Designing a nanobody against the S1 domain of Rrp4

The target is the S1 motif domain of exosome complex component Rrp4 from Thermosphaera aggregans.

Target sequence: DDLVIGIVENVGVTAWTLDIRSPYPGVLNASEVIEGFNPLIHNLRNYLDTGDFVIGRIALFDRTRDPVITVKGK

Starting nanobody, numbered sequentially along the chain: QVQLQESGGGLVQAGGSLRLSCAASGRTSSILATGWFRKAPGKEREFVAAINLSGGSTYYADSVKGRFAFSRDNAKNTVYLQMNSLKPEDTAVYYCVALSQVRDSSGNPVWVNYWGQGTQVTVSS

Predicted structure:
């Protein structure tokens, strides 16, 4: 339930990869940020670009995949 | 929509202190968090500190923890970074950044960053 600082490392088509100061990168899905996300319309770089930061929570981490970051419920 | 103005940088001897200020104007109610990053010659820009404005939680890079501290003046829409026990390694341009929630052209809430212009901090030995 801890808040983490995420720094955008990569801008994908449907998600950002974040440096969260851990061995695992964080995954911030576009749907967390953009209601009604549509990859044909929305270019994620126009919202958050490499080097930008967010504050979020780890919503899903089961050690078999990269942690999923949520910004909802703050 | 948000403009940030840094101040307080300068030249200081090792062991000294400086206080950086980041004054926000524009749609300041949209700001969720404010942070400081720094860029030194030959190094990538690195995270220094951040504050979550809704809860007041603060976050520091390990290299500055215990030496740097946030404070804020909500009436002036200003955050401060008190930098104590400065080292030559702290020499950098320090950038203030705001994490804001704004609405895109479709009216959907989105997160964006607004960056300041930077202020130079030079720590001499």
């Amino acid at each position: 339930d801890d808040l983490v600082i995420g720094i955008v490392e990569n801008v994908g088509v449907t998600a950002w990869t974040l440096d969260i100061r851990s061995p695992y990168p964080g995954v911030l899905n576009a749907s967390e940020v953009i209601e009604g996300f549509n990859p044909l319309i929305h270019n994620l770089r126009n919202y958050l670009d490499t080097g930008d930061f967010v504050i979020g929570r780890i919503a899903l981490f089961d050690r078999t995949r990269d942690p999923v970051i949520t910004v909802k419920g703050k | 929509q948000v403009q940030l103005q840094e101040s307080g940088g300068g030249l200081v001897q090792a062991g000294g202190s400086l206080r950086l200020s980041c004054a926000a104007s524009g749609r300041t109610s949209s700001i969720l968090a404010t942070g400081w990053f720094r860029k030194a010659p030959g190094k990538e820009r690195e995270f220094v500190a951040a504050i979550n404005l809704s809860g007041g939680s603060t976050y520091y890079a390990d290299s500055v923890k215990g030496r740097f501290a946030f404070s804020r003046d909500n009436a002036k829409n200003t955050v401060y970074l008190q930098m104590n026990s400065l080292k030559p390694e702290d020499t950098a341009v320090y950038y203030c950044v705001a994490l804001s929630q704004v609405r895109d052209s479709s009216g959907n809430p989105v997160w964006v960053n607004y960056w300041g212009q930077g202020t130079q901090v030079t720590v001499s030995s």

All structures here are modeled, and every verdict on binding is a prediction from a computed interface score rather than a measurement.

The first candidate, Val110Ser in the binder's CDR3, is predicted to impair binding. Valine rests against the target's helical Tyr47, while the serine version yields no reliable model of the complex. A small, polar side chain is probably a poor partner for that aromatic ring. The starting design remains the running best.

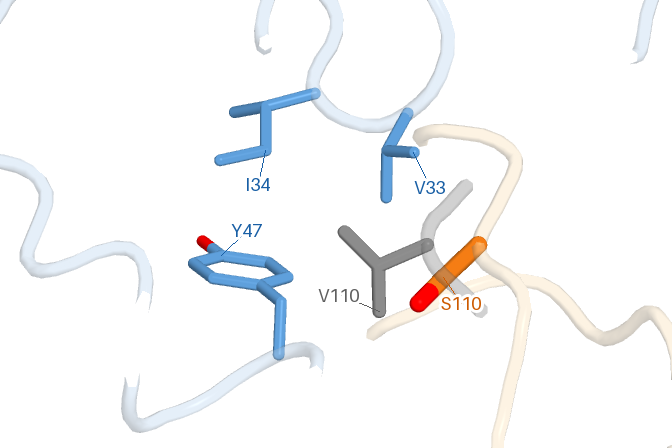
Val110Ser near the target's Val33, Ile34 and Tyr47, with the old side chain in gray, the new one in orange and target residues in blue. In every panel, a dashed line is a polar contact in that particular model; the discussion ignores those that don't recur across predictions.

Asn108Pro, also in CDR3, ranks lower than the running best. The asparagine lies against the target's Glu35 and hydrogen bonds to its backbone. Proline cannot donate a hydrogen bond and restricts the loop's shape, either of which might explain why the binder can no longer be placed with confidence.

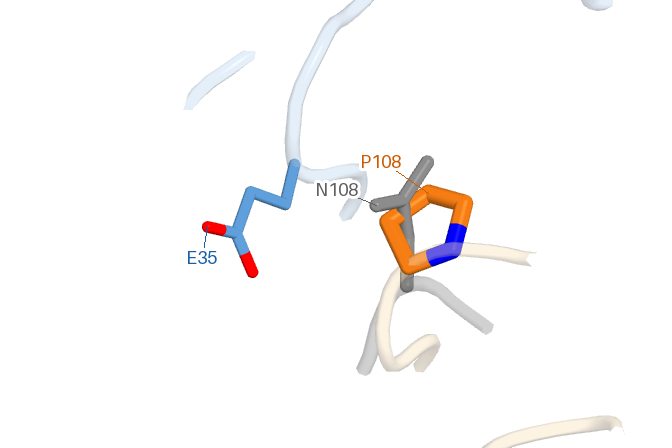
Asn108Pro beside the target's Glu35.

Trp111Leu in CDR3 is predicted to improve binding greatly. Tryptophan touches the target's Val71 and Lys74, whereas leucine keeps only Val71. The contacts alone do not explain the gain, though a smaller hydrophobic side chain may let the loop settle more easily. This becomes the running best.

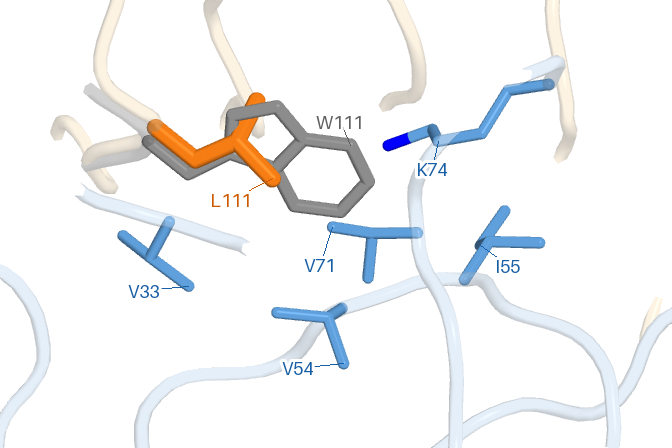
Trp111Leu among the target's Val33, Val54, Ile55, Val71 and Lys74.

Tyr59Asp, in CDR2, is computed to be unfavorable. The tyrosine covers the target's Leu3 and Ile5. Aspartate still reaches Ile5 and forms a salt bridge with the target's Arg21, but it loses Leu3. The new charge pair apparently cannot repay the lost hydrophobic cover.

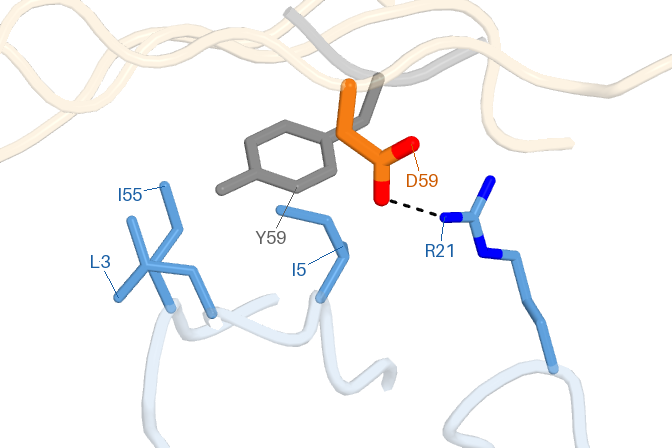
Tyr59Asp with the target's Leu3, Ile5, Arg21 and Ile55.

Tyr59Asn ranks far lower than the running best. Asparagine likewise keeps Ile5 and loses Leu3, and it offers Arg21 a neutral hydrogen bond. Elsewhere, the binder's Pro109 loses its packing against the target's Glu35. Both short polar replacements suggest that this patch prefers a broad ring, so Tyr59 stays.

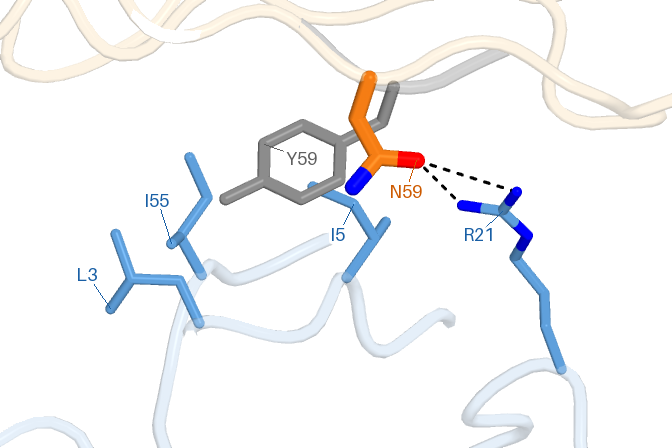
Tyr59Asn with the target's Leu3, Ile5, Arg21 and Ile55.

Gly35Phe in CDR1, together with Tyr59Arg, is predicted to impair binding severely. Gly35 only grazes the target's Phe53, Tyr59 covers Leu3 and Ile5, and replacing both leaves no trustworthy pose. Phenylalanine could crowd Phe53, and arginine could be repelled by the target's Arg21, but the two effects cannot be separated.

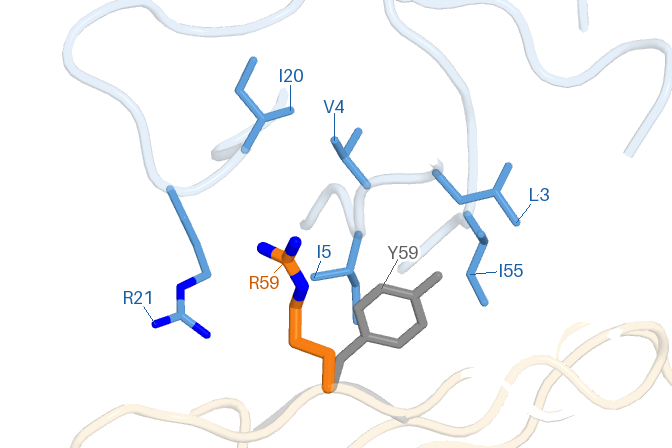
Tyr59Arg overlaid on the running best's pose, near the target's Leu3, Ile5, Arg21 and Ile55.

Leu111Ala is far inferior by the score. Leucine packs against the target's Val71, and with alanine the model finds no dependable arrangement. Smaller is therefore not simply better here: a medium hydrophobic side chain seems to fit, with tryptophan too bulky and alanine too short.

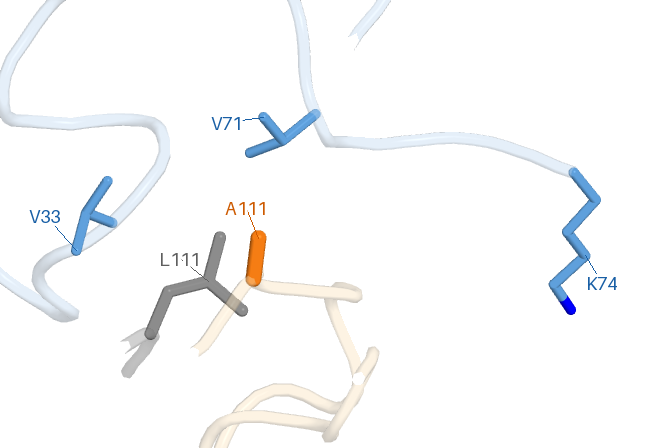
Leu111Ala near the target's Val33, Val71 and Lys74.

The CDR3 pair Ser100Ala and Val110Phe is computed to be favorable. Neither serine nor alanine at position 100 holds a lasting contact with the target. In the running best, Val110 touches the target's Ile34 and Tyr47, while phenylalanine rests on Tyr47 alone. Packing one ring against another is a plausible benefit, consistent with serine's poor showing there, but alanine might also help by shaping the loop. Both edits enter the running best.

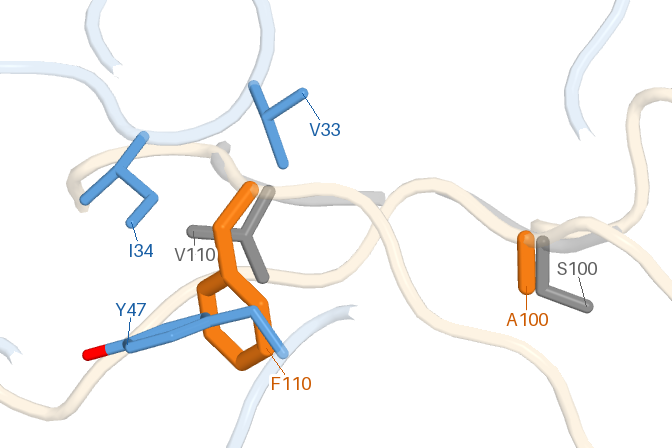
Val110Phe and Ser100Ala, with the target's Val33, Ile34 and Tyr47.

With Pro109Leu in CDR3, the candidate ranks higher. Proline packs against the target's Glu35 and shares a backbone-to-backbone hydrogen bond with it. Leucine gives up the packing but keeps that bond, and its backbone makes a further hydrogen bond to Glu35. The gain may come from the main chain, since replacing proline frees an amide NH. The edit is carried forward.

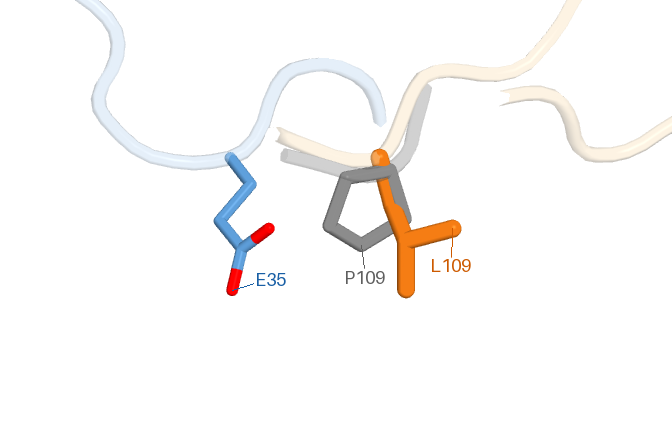
Pro109Leu beside the target's Glu35.

Asn113Leu in CDR3 is computed to be strongly unfavorable. Asparagine sits against the target's Asp52 and Phe53 and hydrogen bonds to the backbone of Phe53. Leucine is similar in size but cannot make that side-chain bond, and its pose is uncertain. This points to a need for a polar partner along the target's strand.

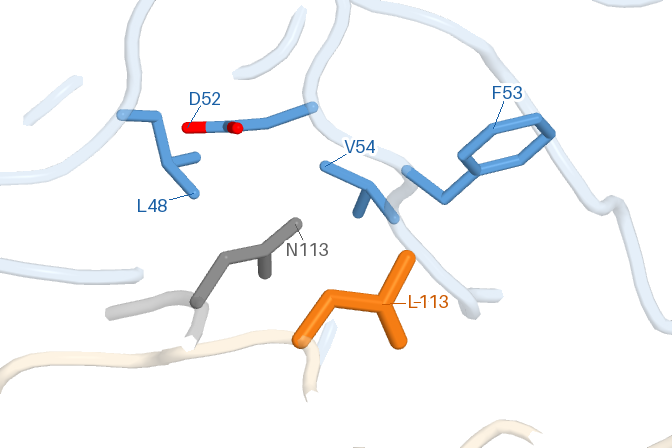
Asn113Leu among the target's Leu48, Asp52, Phe53 and Val54.

Combining Gly35Asp in CDR1 with Val112Ile in CDR3 is predicted to impair binding. Aspartate presses on the target's Phe53, which glycine scarcely reaches. Valine packs against the target's Tyr47, whereas isoleucine only brushes Tyr47 and Leu48. The binder's framework Arg45 also loses its hydrogen bond to the backbone of the target's Gly51. A charge on a hydrophobic surface or a poorer fit at Tyr47 could be responsible, and neither edit is kept.

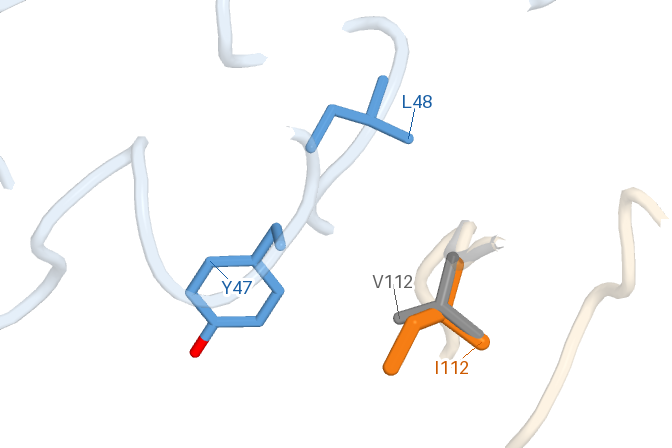
Val112Ile next to the target's Tyr47 and Leu48.

Leu99Glu in CDR3 ranks about level with the running best. Glutamate preserves leucine's packing on the target's Phe53 and Val54, and adds a hydrogen bond to the backbone of Ile55 and a salt bridge with Lys74. However, the binder's Arg45 loses its bond to Gly51, and its Asn113 stops packing on Phe53. Gains and losses seem to cancel, and leucine stays.

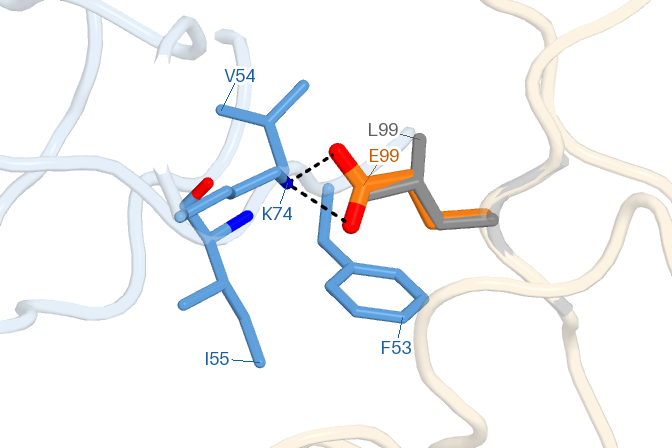
Leu99Glu with the target's Phe53, Val54, Ile55 and Lys74.

Leu99Val is predicted to impair binding sharply. The shorter valine keeps Phe53 but loses Val54, while the binder's Val112 comes off Tyr47 and Asn113 no longer packs on Phe53. Since glutamate is tolerated, reach appears to matter more here than hydrophobicity alone.

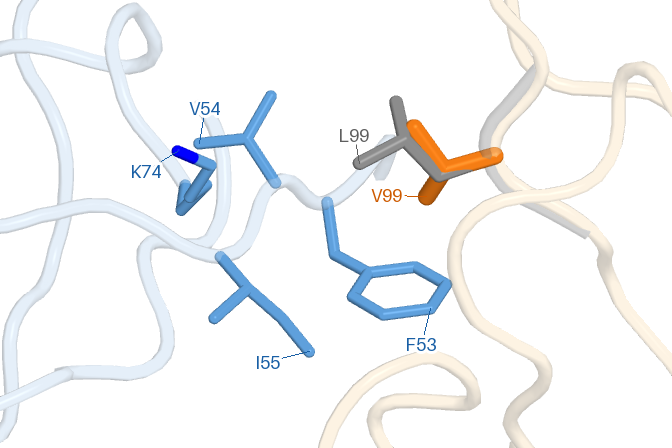
Leu99Val with the target's Phe53, Val54, Ile55 and Lys74.

A candidate with Ser57Arg in CDR2 and Leu99Lys ranks far lower. Ser57 hydrogen bonds to the target's Asp1 and Leu99 lies on Phe53 and Val54, but the variant has no convincing pose. Lysine has the reach, yet it could be repelled by the target's Lys74, the residue that glutamate pairs with. The bulky arginine may be just as responsible.

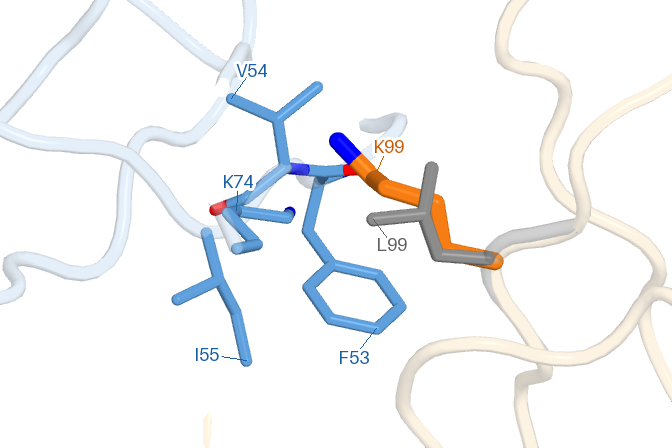
Leu99Lys overlaid on the running best's pose, near the target's Phe53, Val54, Ile55 and Lys74.

Gly35Lys with Asn52Thr, in CDR1 and CDR2, is far inferior by the score. The glycine sits at the fringe of the target's Phe53 and the asparagine rests on its Ile55, while the edited binder cannot be positioned reliably. A long, charged lysine may not fit beside Phe53, though the change to a branched threonine could also be costly.

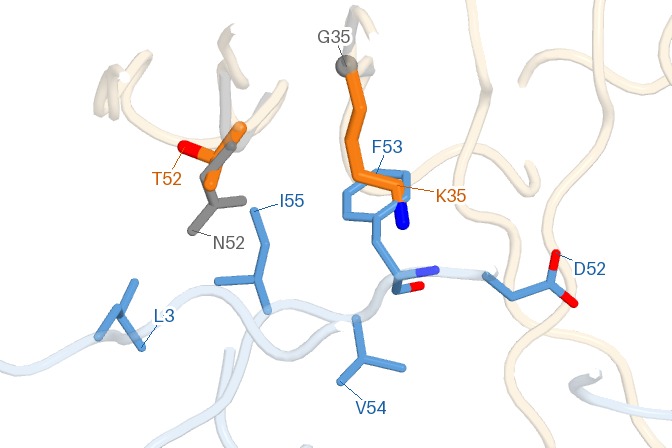
Gly35Lys and Asn52Thr overlaid on the running best's pose, with the target's Leu3, Asp52, Phe53, Val54 and Ile55.

Ser57Gly leaves predicted binding essentially unchanged. Serine's hydrogen bond to the target's Asp1 disappears, and glycine makes no lasting contact in its place. That bond probably contributes little, and the running best keeps its serine.

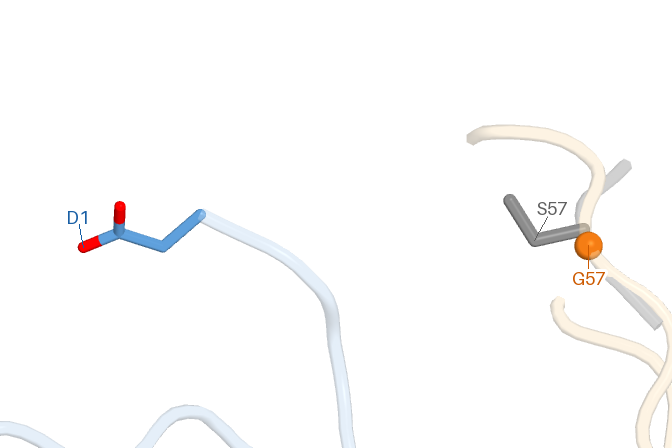
Ser57Gly near the target's Asp1.

The best design overall carries Ser100Ala, Pro109Leu, Val110Phe and Trp111Leu, all in CDR3. It ranks far higher than the starting nanobody, and its interface is modeled with confidence.

Final sequence: QVQLQESGGGLVQAGGSLRLSCAASGRTSSILATGWFRKAPGKEREFVAAINLSGGSTYYADSVKGRFAFSRDNAKNTVYLQMNSLKPEDTAVYYCVALAQVRDSSGNLFLVNYWGQGTQVTVSS

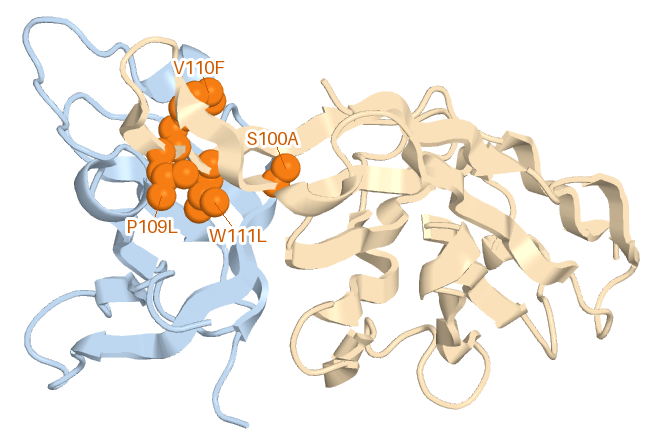
The final complex, with the target in pale blue, the binder in pale orange and the side chains that differ from the start as orange spheres.

For this target, the predictions favor hydrophobic cover over the strand residues Ile5, Ile7, Phe53, Val54 and Ile55. The binder supplies it through Ala33, Phe37, Phe47, Val97 and Leu99, with Tyr59 extending it to the target's Leu3. Position 59 does best with its aromatic ring, and position 99 seems to need enough reach to touch Val54, which leucine and glutamate both have. Alongside this surface, the binder's Asn113 hydrogen bonds to the backbone of Phe53, Arg45 to the backbone of Gly51, and Trp115 to Asp52. Of these, only Asn113 is tested, and the predictions favor keeping it.

In the rest of CDR3, the favored arrangement has Phe110 and Val112 against the target's Tyr47, and a medium hydrophobic Leu111 on its Val33 and Val71. Main-chain hydrogen bonds join the binder's Leu109 to the target's Glu35, and Leu111 to Val33.

The predictions disfavor proline at binder positions 108 and 109, serine at 110, tryptophan or alanine at 111, leucine at 113, valine at 99 and short polar residues at 59. Gly35 is safest left alone, although its replacements all come paired with other edits. New salt bridges to the target's Arg21 or Lys74 bring no predicted gain when existing packing is lost along the way.